Researcher: The target is a bacterial DUF2188 domain-containing protein: MAKQDTHHVVPNPDGGWNVKRGGGQKASHHTETKAEAEKIARGISKNQGTELIIHGKDGKIQRKDSHGNDPYPPQG

The starting antibody Fv, with heavy (HC) and light (LC) chains each numbered sequentially, is: VH: QVQLVQSGAEVKKPGASVKVSCKGSGYTSTWASIHWVRQAPGQRLEWIGEIILSWGLIYYNQKFKGRVTLTVDISASTAYMELSSLRSEDTAVYYCARMEFRSPGKPLRIVWGQGTLVTVSS VL: DVVMTQSPLSLPVTPGEPASISCRSSQSLLYDDGSTLLNWYLQKPGQSPQLLIYGASKRASGVPDRFSGSGSGTDFTLKISRVEAEDVGVYYCMQSLQDPETFGQGTKVEIK

Structure prediction before any mutation:
Amino acid sequence: MAKQDTHHVVPNPDGGWNVKRGGGQKASHHTETKAEAEKIARGISKNQGTELIIHGKDGKIQRKDSHGNDPYPPQG
Amino acid sequence: QVQLVQSGAEVKKPGASVKVSCKGSGYTSTWASIHWVRQAPGQRLEWIGEIILSWGLIYYNQKFKGRVTLTVDISASTAYMELSSLRSEDTAVYYCARMEFRSPGKPLRIVWGQGTLVTVSS
Amino acid sequence: DVVMTQSPLSLPVTPGEPASISCRSSQSLLYDDGSTLLNWYLQKPGQSPQLLIYGASKRASGVPDRFSGSGSGTDFTLKISRVEAEDVGVYYCMQSLQDPETFGQGTKVEIK
Repeated sequence: MAKQDTHHVVPNPDGGWNVKRGGGQKASHHTETKAEAEKIARGISKNQGTELIIHGKDGKIQRKDSHGNDPYPPQG
Repeated sequence: QVQLVQSGAEVKKPGASVKVSCKGSGYTSTWASIHWVRQAPGQRLEWIGEIILSWGLIYYNQKFKGRVTLTVDISASTAYMELSSLRSEDTAVYYCARMEFRSPGKPLRIVWGQGTLVTVSS
Repeated sequence: DVVMTQSPLSLPVTPGEPASISCRSSQSLLYDDGSTLLNWYLQKPGQSPQLLIYGASKRASGVPDRFSGSGSGTDFTLKISRVEAEDVGVYYCMQSLQDPETFGQGTKVEIK
């Protein structure tokens, strides 16, 4: 069965943004801004071949990037 | 004290390539990125791209994609920018800048290299 | 590309007087986490740029409190409450929300 490895950018309830691996319990990184977290997560996602999943402040998924090829931001 | 020291000035002919180095000292962390920015005579600053030190992920200004290559040698604490197929409009001072990623509550820290003049003329 | 437009482009000042520099972006610089991706830099004569303000309003380490930044969305202002001779140089606003990161034209501040 194929296993989907993911990296996530999620809000931290106490402020800032977390980068975490899907299925993982703790964040690997905690940043001041979402833009910083996205740059970090995209780097990890591309290096490890995982799907990048970006969440909003409400915790809901806003974007998925199956290859981690395009930076967030900008679009495209 | 964190410092970035760039390689010296270069004079190149059109069509050649140039590789500018940016050596860091006073830090050991790869929790940062290196930005490259240029300034042609009398012009505004222009962003070339960024390389994230931990993973080597690169963001290029589309204007330069295909002509610019950003690399890093972590063991030597040195970043490189190579620009190929040089034209006269590439004459500029080229800067590197190290921008640290921040934990919440920490101030943004950016350190700039001294600049490297690249002159493209026949 | 996000276009950054500064005014004035030239700003002669008398030492001790206030100065104000405007920067307008062609798109909002507010990201969905509430952060604003706008920086101000000073490039003194013969030197590399140096960070003055980040996040539109936060002073970088070591920057005197006579410098302040304000604004939101697309309209931003850098103020110097009391200009000193060492403040001469070219001031740039810069956005980092969208690639390519882009700078304003620069505002040259000089003593008249």

Modeller: All structures and binding outcomes here are computed predictions, not measurements.

Researcher: Does LC Y31R, in CDR-L1, improve the fit to the target?

Modeller: No, predicted binding worsens sharply. The tyrosine lies against target K34, A35 and E38 and hydrogen-bonds to E38. Arginine yields no reliable pose, which suggests the ring's packing matters.

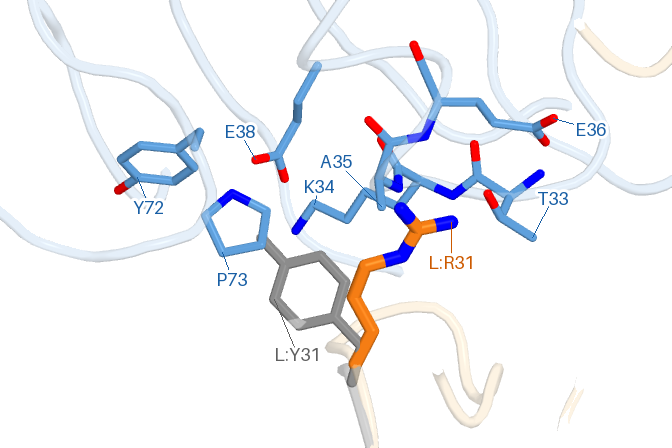
LC Y31R overlaid on the earlier pose near target K34, A35 and E38, with the old side chain gray, the new orange and the target blue. Each close-up shows one of several predicted models, with close polar atoms joined by dashes; the discussion ignores those that don't recur across predictions.

Researcher: True or false: LC G34R with L37I binds less well than the reference, our best design so far.

Modeller: True, as modelled. The original CDR-L1 residues only graze target K57 and A35, respectively. The variant's placement is uncertain, and neither swap can be blamed alone.

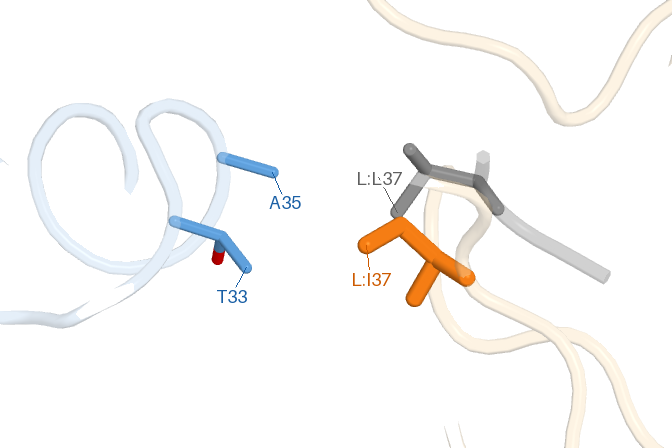
LC L37I beside target T33 and A35.

Researcher: In what direction, if any, does LC D32Y move binding?

Modeller: Far downward, in the prediction. The aspartate forms a salt bridge with target K34 and a hydrogen bond with Q62. Tyrosine removes the charge, perhaps explaining why no dependable pose emerges.

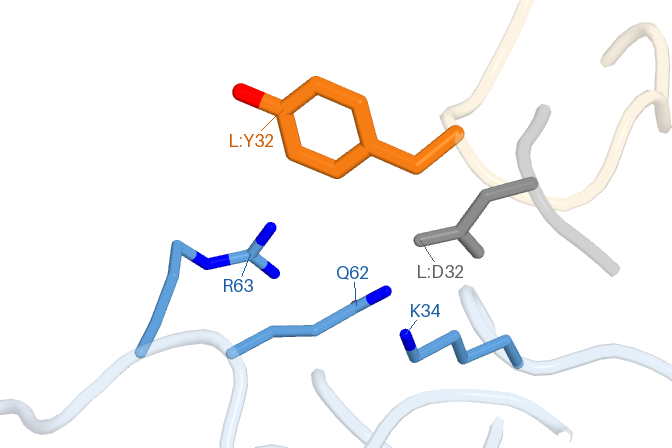
LC D32Y beside target K34, Q62 and R63.

Researcher: What does LC D33Y do to affinity?

Modeller: It greatly lowers predicted affinity. The aspartate nestles against target W17 and K34, hydrogen-bonding to the K34 backbone and, through its own backbone, to target K57. A ring may not fit, though its position is unresolved.

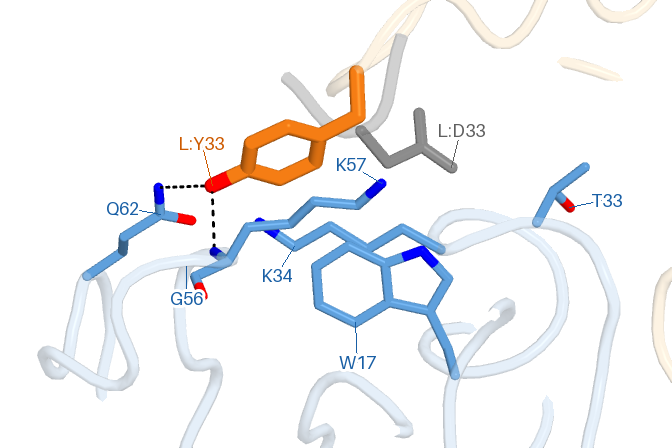
LC D33Y beside target W17, K34 and K57.

Researcher: Is HC E50R, in CDR-H2, worse than the reference?

Modeller: Yes, computed binding is far worse. The glutamate pairs with target K39. No trustworthy pose remains, but arginine would plausibly repel that lysine.

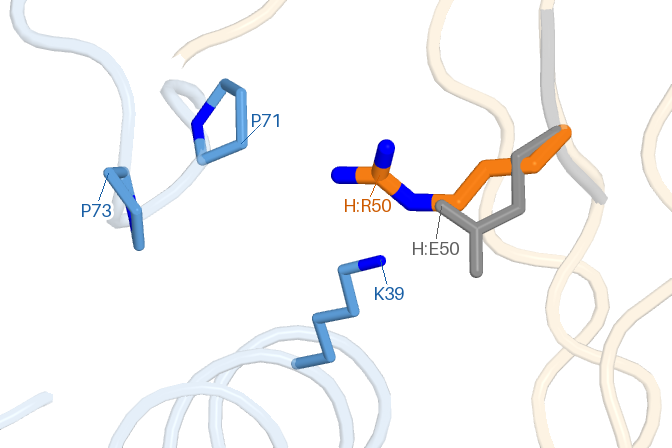
HC E50R overlaid on the earlier pose near target K39.

Researcher: Does HC L57K with R102Y improve complementarity?

Modeller: No, modelled binding falls steeply, with no clear pose. In CDR-H2, L57 rests against target R42, G43 and K46, where another positive charge may be unwelcome. In CDR-H3, R102 forms a salt bridge with target E36. This round cannot separate the swaps.

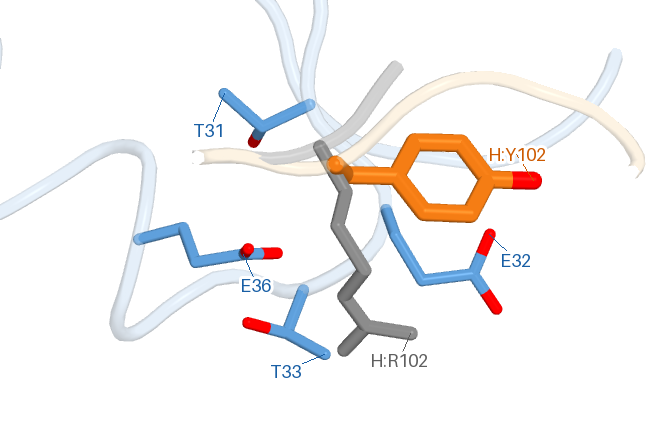
HC R102Y overlaid on the earlier pose near target E32 and E36.

Researcher: True or false: LC D33P binds less well than the reference.

Modeller: True, by a wide predicted margin. The pose is unsettled, but proline cannot supply aspartate's side-chain hydrogen bond to the target K34 backbone, and it may distort the loop.

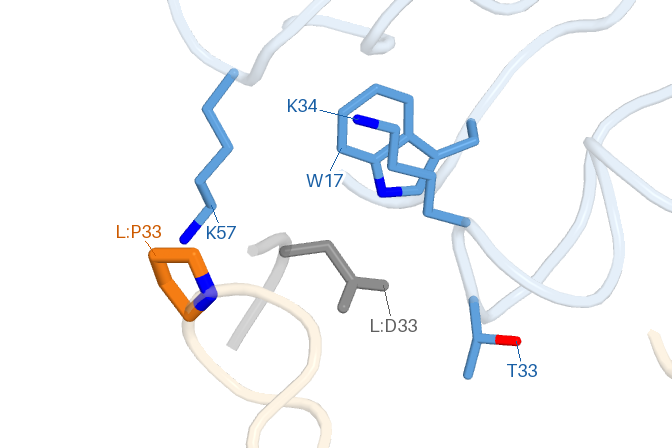
LC D33P overlaid on the earlier pose near target W17, K34 and K57.

Researcher: Which way, if any, does LC D33F move binding?

Modeller: Steeply downward in the model, again without a convincing pose. Phenylalanine, tyrosine and proline all remove the carboxylate, so that loss is a likelier common cause than bulk.

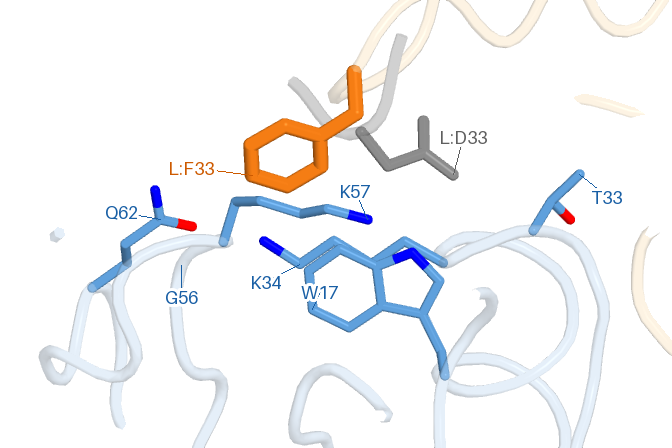
LC D33F beside target W17, K34 and K57.

Researcher: What does HC R102Y alone do to affinity?

Modeller: It raises predicted affinity and becomes the reference. Tyrosine gives up the salt bridge to target E36 and lies along G15, H30, T31 and E32, a surface that seems to suit a flat ring. The pose shifts: HC W31 reaches target S28, while HC S54 and W55 engage target H29. HC W31, I52 and W55 leave target I40, K39 and G43, respectively. This implicates HC L57K in the earlier pair's decline.

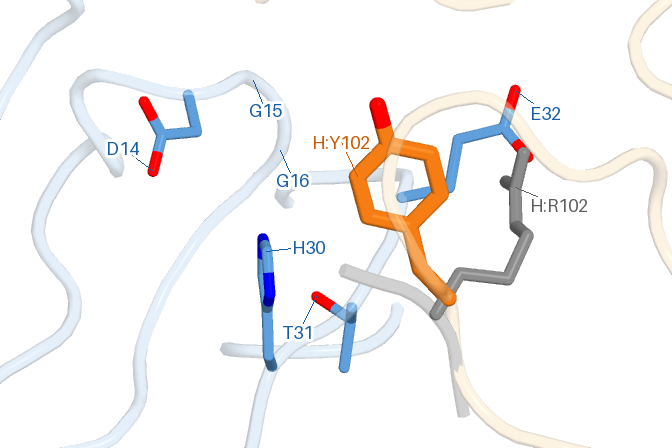
HC R102Y near target G15, H30, T31 and E32, with the old binder overlaid on the new pose.

Researcher: Is HC W55Y with M99K worse than this reference?

Modeller: No, it is predicted to bind better, and both swaps carry forward. Tyrosine keeps tryptophan's contacts with target H29 and I44 and adds S28. In CDR-H3, methionine only brushes target E36, whereas lysine forms a salt bridge with it. Either swap could supply the gain.

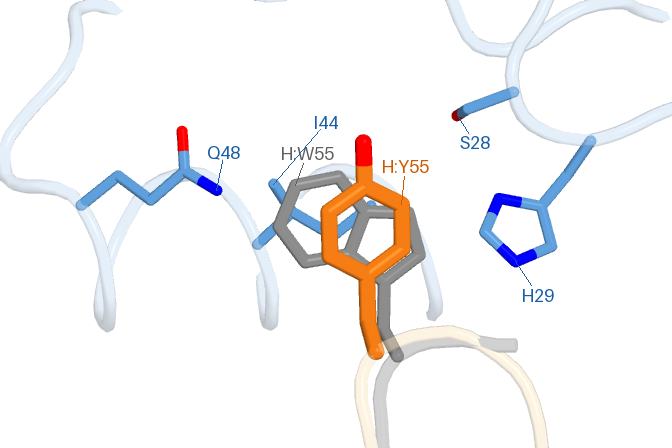
HC W55Y beside target S28, H29 and I44.

Researcher: Does HC E50D with Y55W improve the fit?

Modeller: No, computed binding worsens. The shorter acid still pairs with target K39. Tryptophan trades target S28 for Q48, and HC L57 loses target I40. Altered packing may be responsible, but neither swap is isolated.

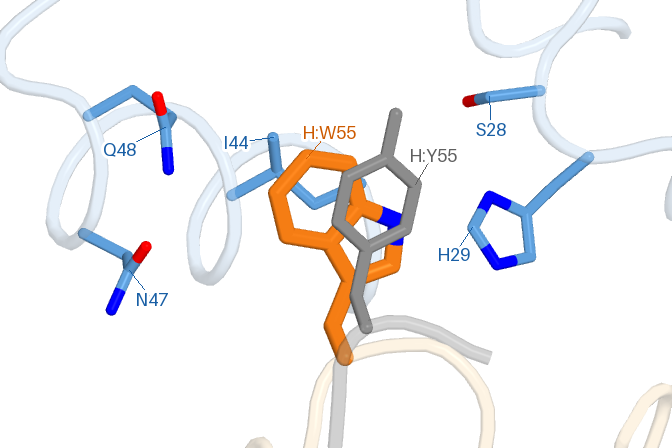
HC Y55W beside target S28, H29, I44 and Q48.

Researcher: True or false: on the current reference, LC D32Y weakens binding.

Modeller: True, and the predicted loss is again large. Tyrosine still touches target K34 and hydrogen-bonds to E38, but the salt bridges to target K34 and R63 disappear. Those apparently outweigh the aspartate's unfavorable closeness to target E38.

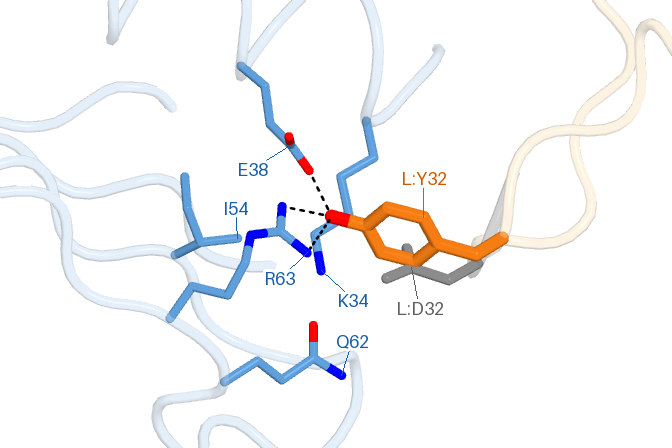
LC D32Y beside target K34, E38 and R63.

Researcher: In what direction, if any, does HC L57F with LC L37I move binding?

Modeller: Downward, as modelled. HC L57 covers target I40, G43 and I44, while phenylalanine leaves both isoleucines and meets G43 and N47. LC I37 adds target T33 to its A35 contact, and LC E101 gains a salt bridge to target K39. The lost hydrophobic packing may outweigh these gains, though LC L37I also features in an earlier losing round.

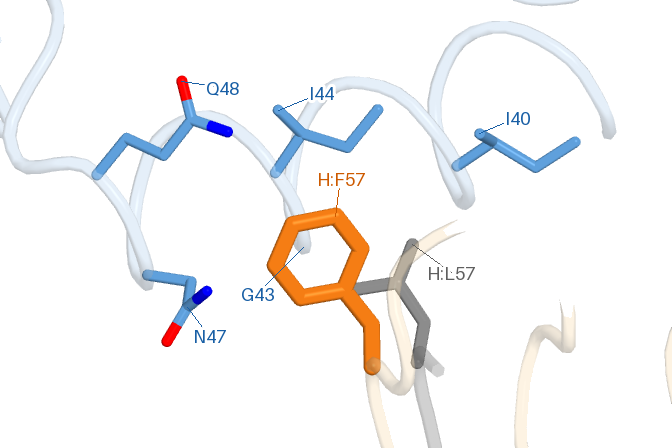
HC L57F beside target I40, G43, I44 and N47.

Researcher: What does HC Y59T, in CDR-H2, do to affinity?

Modeller: It lowers predicted affinity. Tyrosine leans on target K39 and hydrogen-bonds to its backbone, whereas threonine hardly reaches it. HC Y55 also loses target S28, and HC L57 loses target I44, so the ring may help seat the loop.

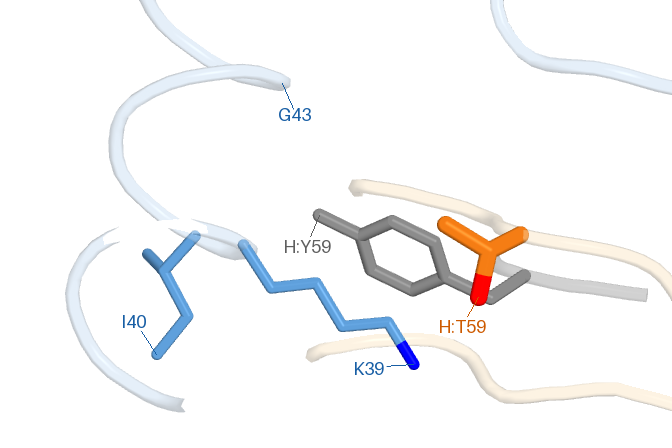
HC Y59T beside target K39, I40 and G43.

Researcher: Is HC W31N, in CDR-H1, worse than the reference?

Modeller: No, modelled binding is better, making this the new reference. Tryptophan's packing against target S28 and H29 gives way to a hydrogen bond with the H30 backbone. HC F101 gains contact with target T31 and a backbone hydrogen bond to E32. HC Y102 bonds to the target D14 backbone, although HC P104 loses target H30. The smaller residue may let CDR-H3 settle more favorably.

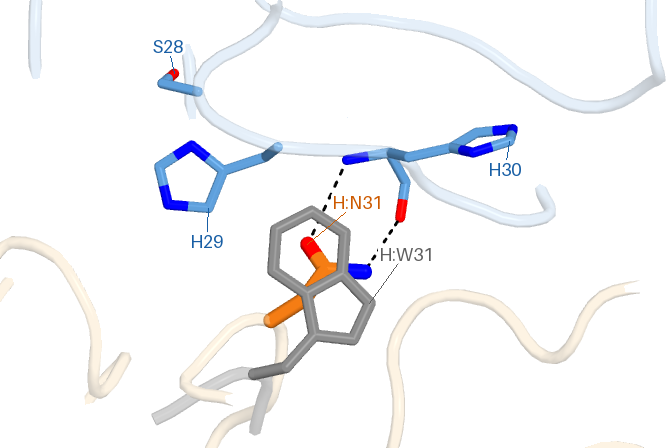
HC W31N beside target S28, H29 and H30.

Researcher: Does LC D33T improve complementarity?

Modeller: No, predicted binding worsens. Aspartate here hydrogen-bonds to target W17 and the K34 backbone, while threonine holds no lasting contact. LC Y31 also loses its packing against target E38, and LC D32 its bridge to target R63. Being small and polar seems insufficient.

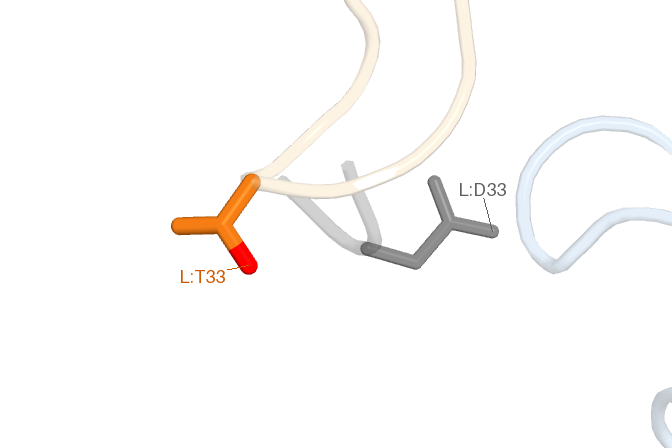
LC D33T, with the old binder overlaid on the new pose and no target residue near enough to draw.

Researcher: True or false: HC S54R, in CDR-H2, binds less well than the reference.

Modeller: False; it is expected to bind about as well, and the reference keeps serine. Arginine exchanges serine's hydrogen bond to target H29 for one to the S28 backbone, while resting against H29. That looks like an even trade.

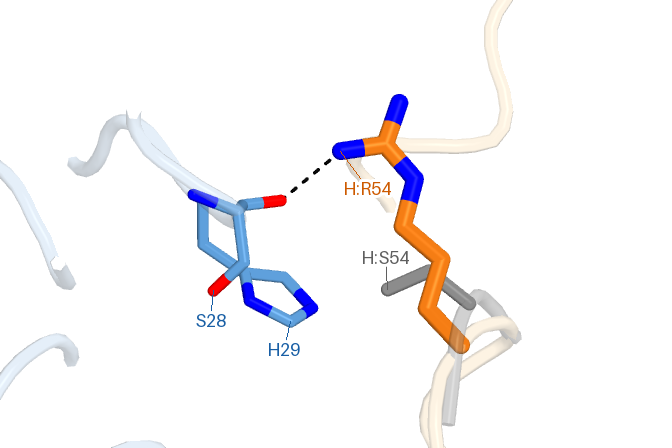
HC S54R beside target S28 and H29.

Researcher: Which design ranks best overall?

Modeller: The one carrying HC W31N, W55Y, M99K and R102Y, with LC unchanged. It has a confidently modelled interface and is predicted to bind far better than the start.

Its sequence is: VH: QVQLVQSGAEVKKPGASVKVSCKGSGYTSTNASIHWVRQAPGQRLEWIGEIILSYGLIYYNQKFKGRVTLTVDISASTAYMELSSLRSEDTAVYYCARKEFYSPGKPLRIVWGQGTLVTVSS VL: DVVMTQSPLSLPVTPGEPASISCRSSQSLLYDDGSTLLNWYLQKPGQSPQLLIYGASKRASGVPDRFSGSGSGTDFTLKISRVEAEDVGVYYCMQSLQDPETFGQGTKVEIK

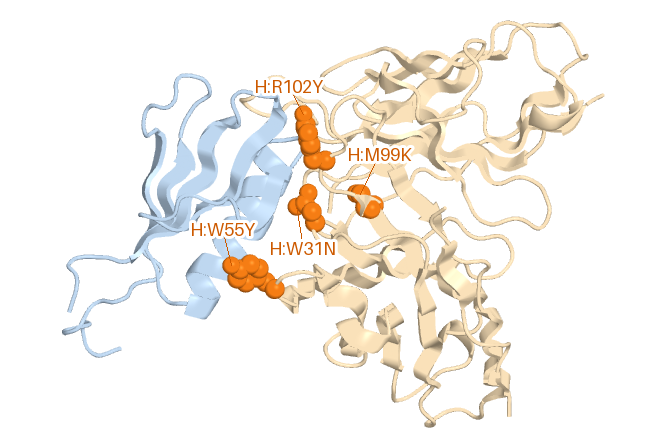
The whole final complex, with the target pale blue, the binder pale orange and side chains that differ from the start as orange spheres.

Researcher: What does this target want from a binder?

Modeller: In CDR-L1, the predictions favor a tyrosine and two acids: LC Y31 against target K34, A35 and E38, LC D32 paired with target K34 and R63, and LC D33 bonded to target W17 and the K34 backbone. Target K39 takes acidic partners, HC E50 and LC D99, plus the ring of HC Y59.

They also favor aliphatic HC L57 against target I40 and I44, aromatic HC Y102 along target H30 to E32, and small, polar HC N31 at the target H30 backbone. HC Y55 and K99 are supported as a pair, though the lysine's salt bridge is not among the final contacts. HC 54 accepts serine or arginine.

The predictions argue against replacing LC Y31, D32 or D33, reversing the charge at HC 50, or shortening HC Y59. Lysine at HC 57 also looks harmful, as may phenylalanine, though both appear only in paired swaps.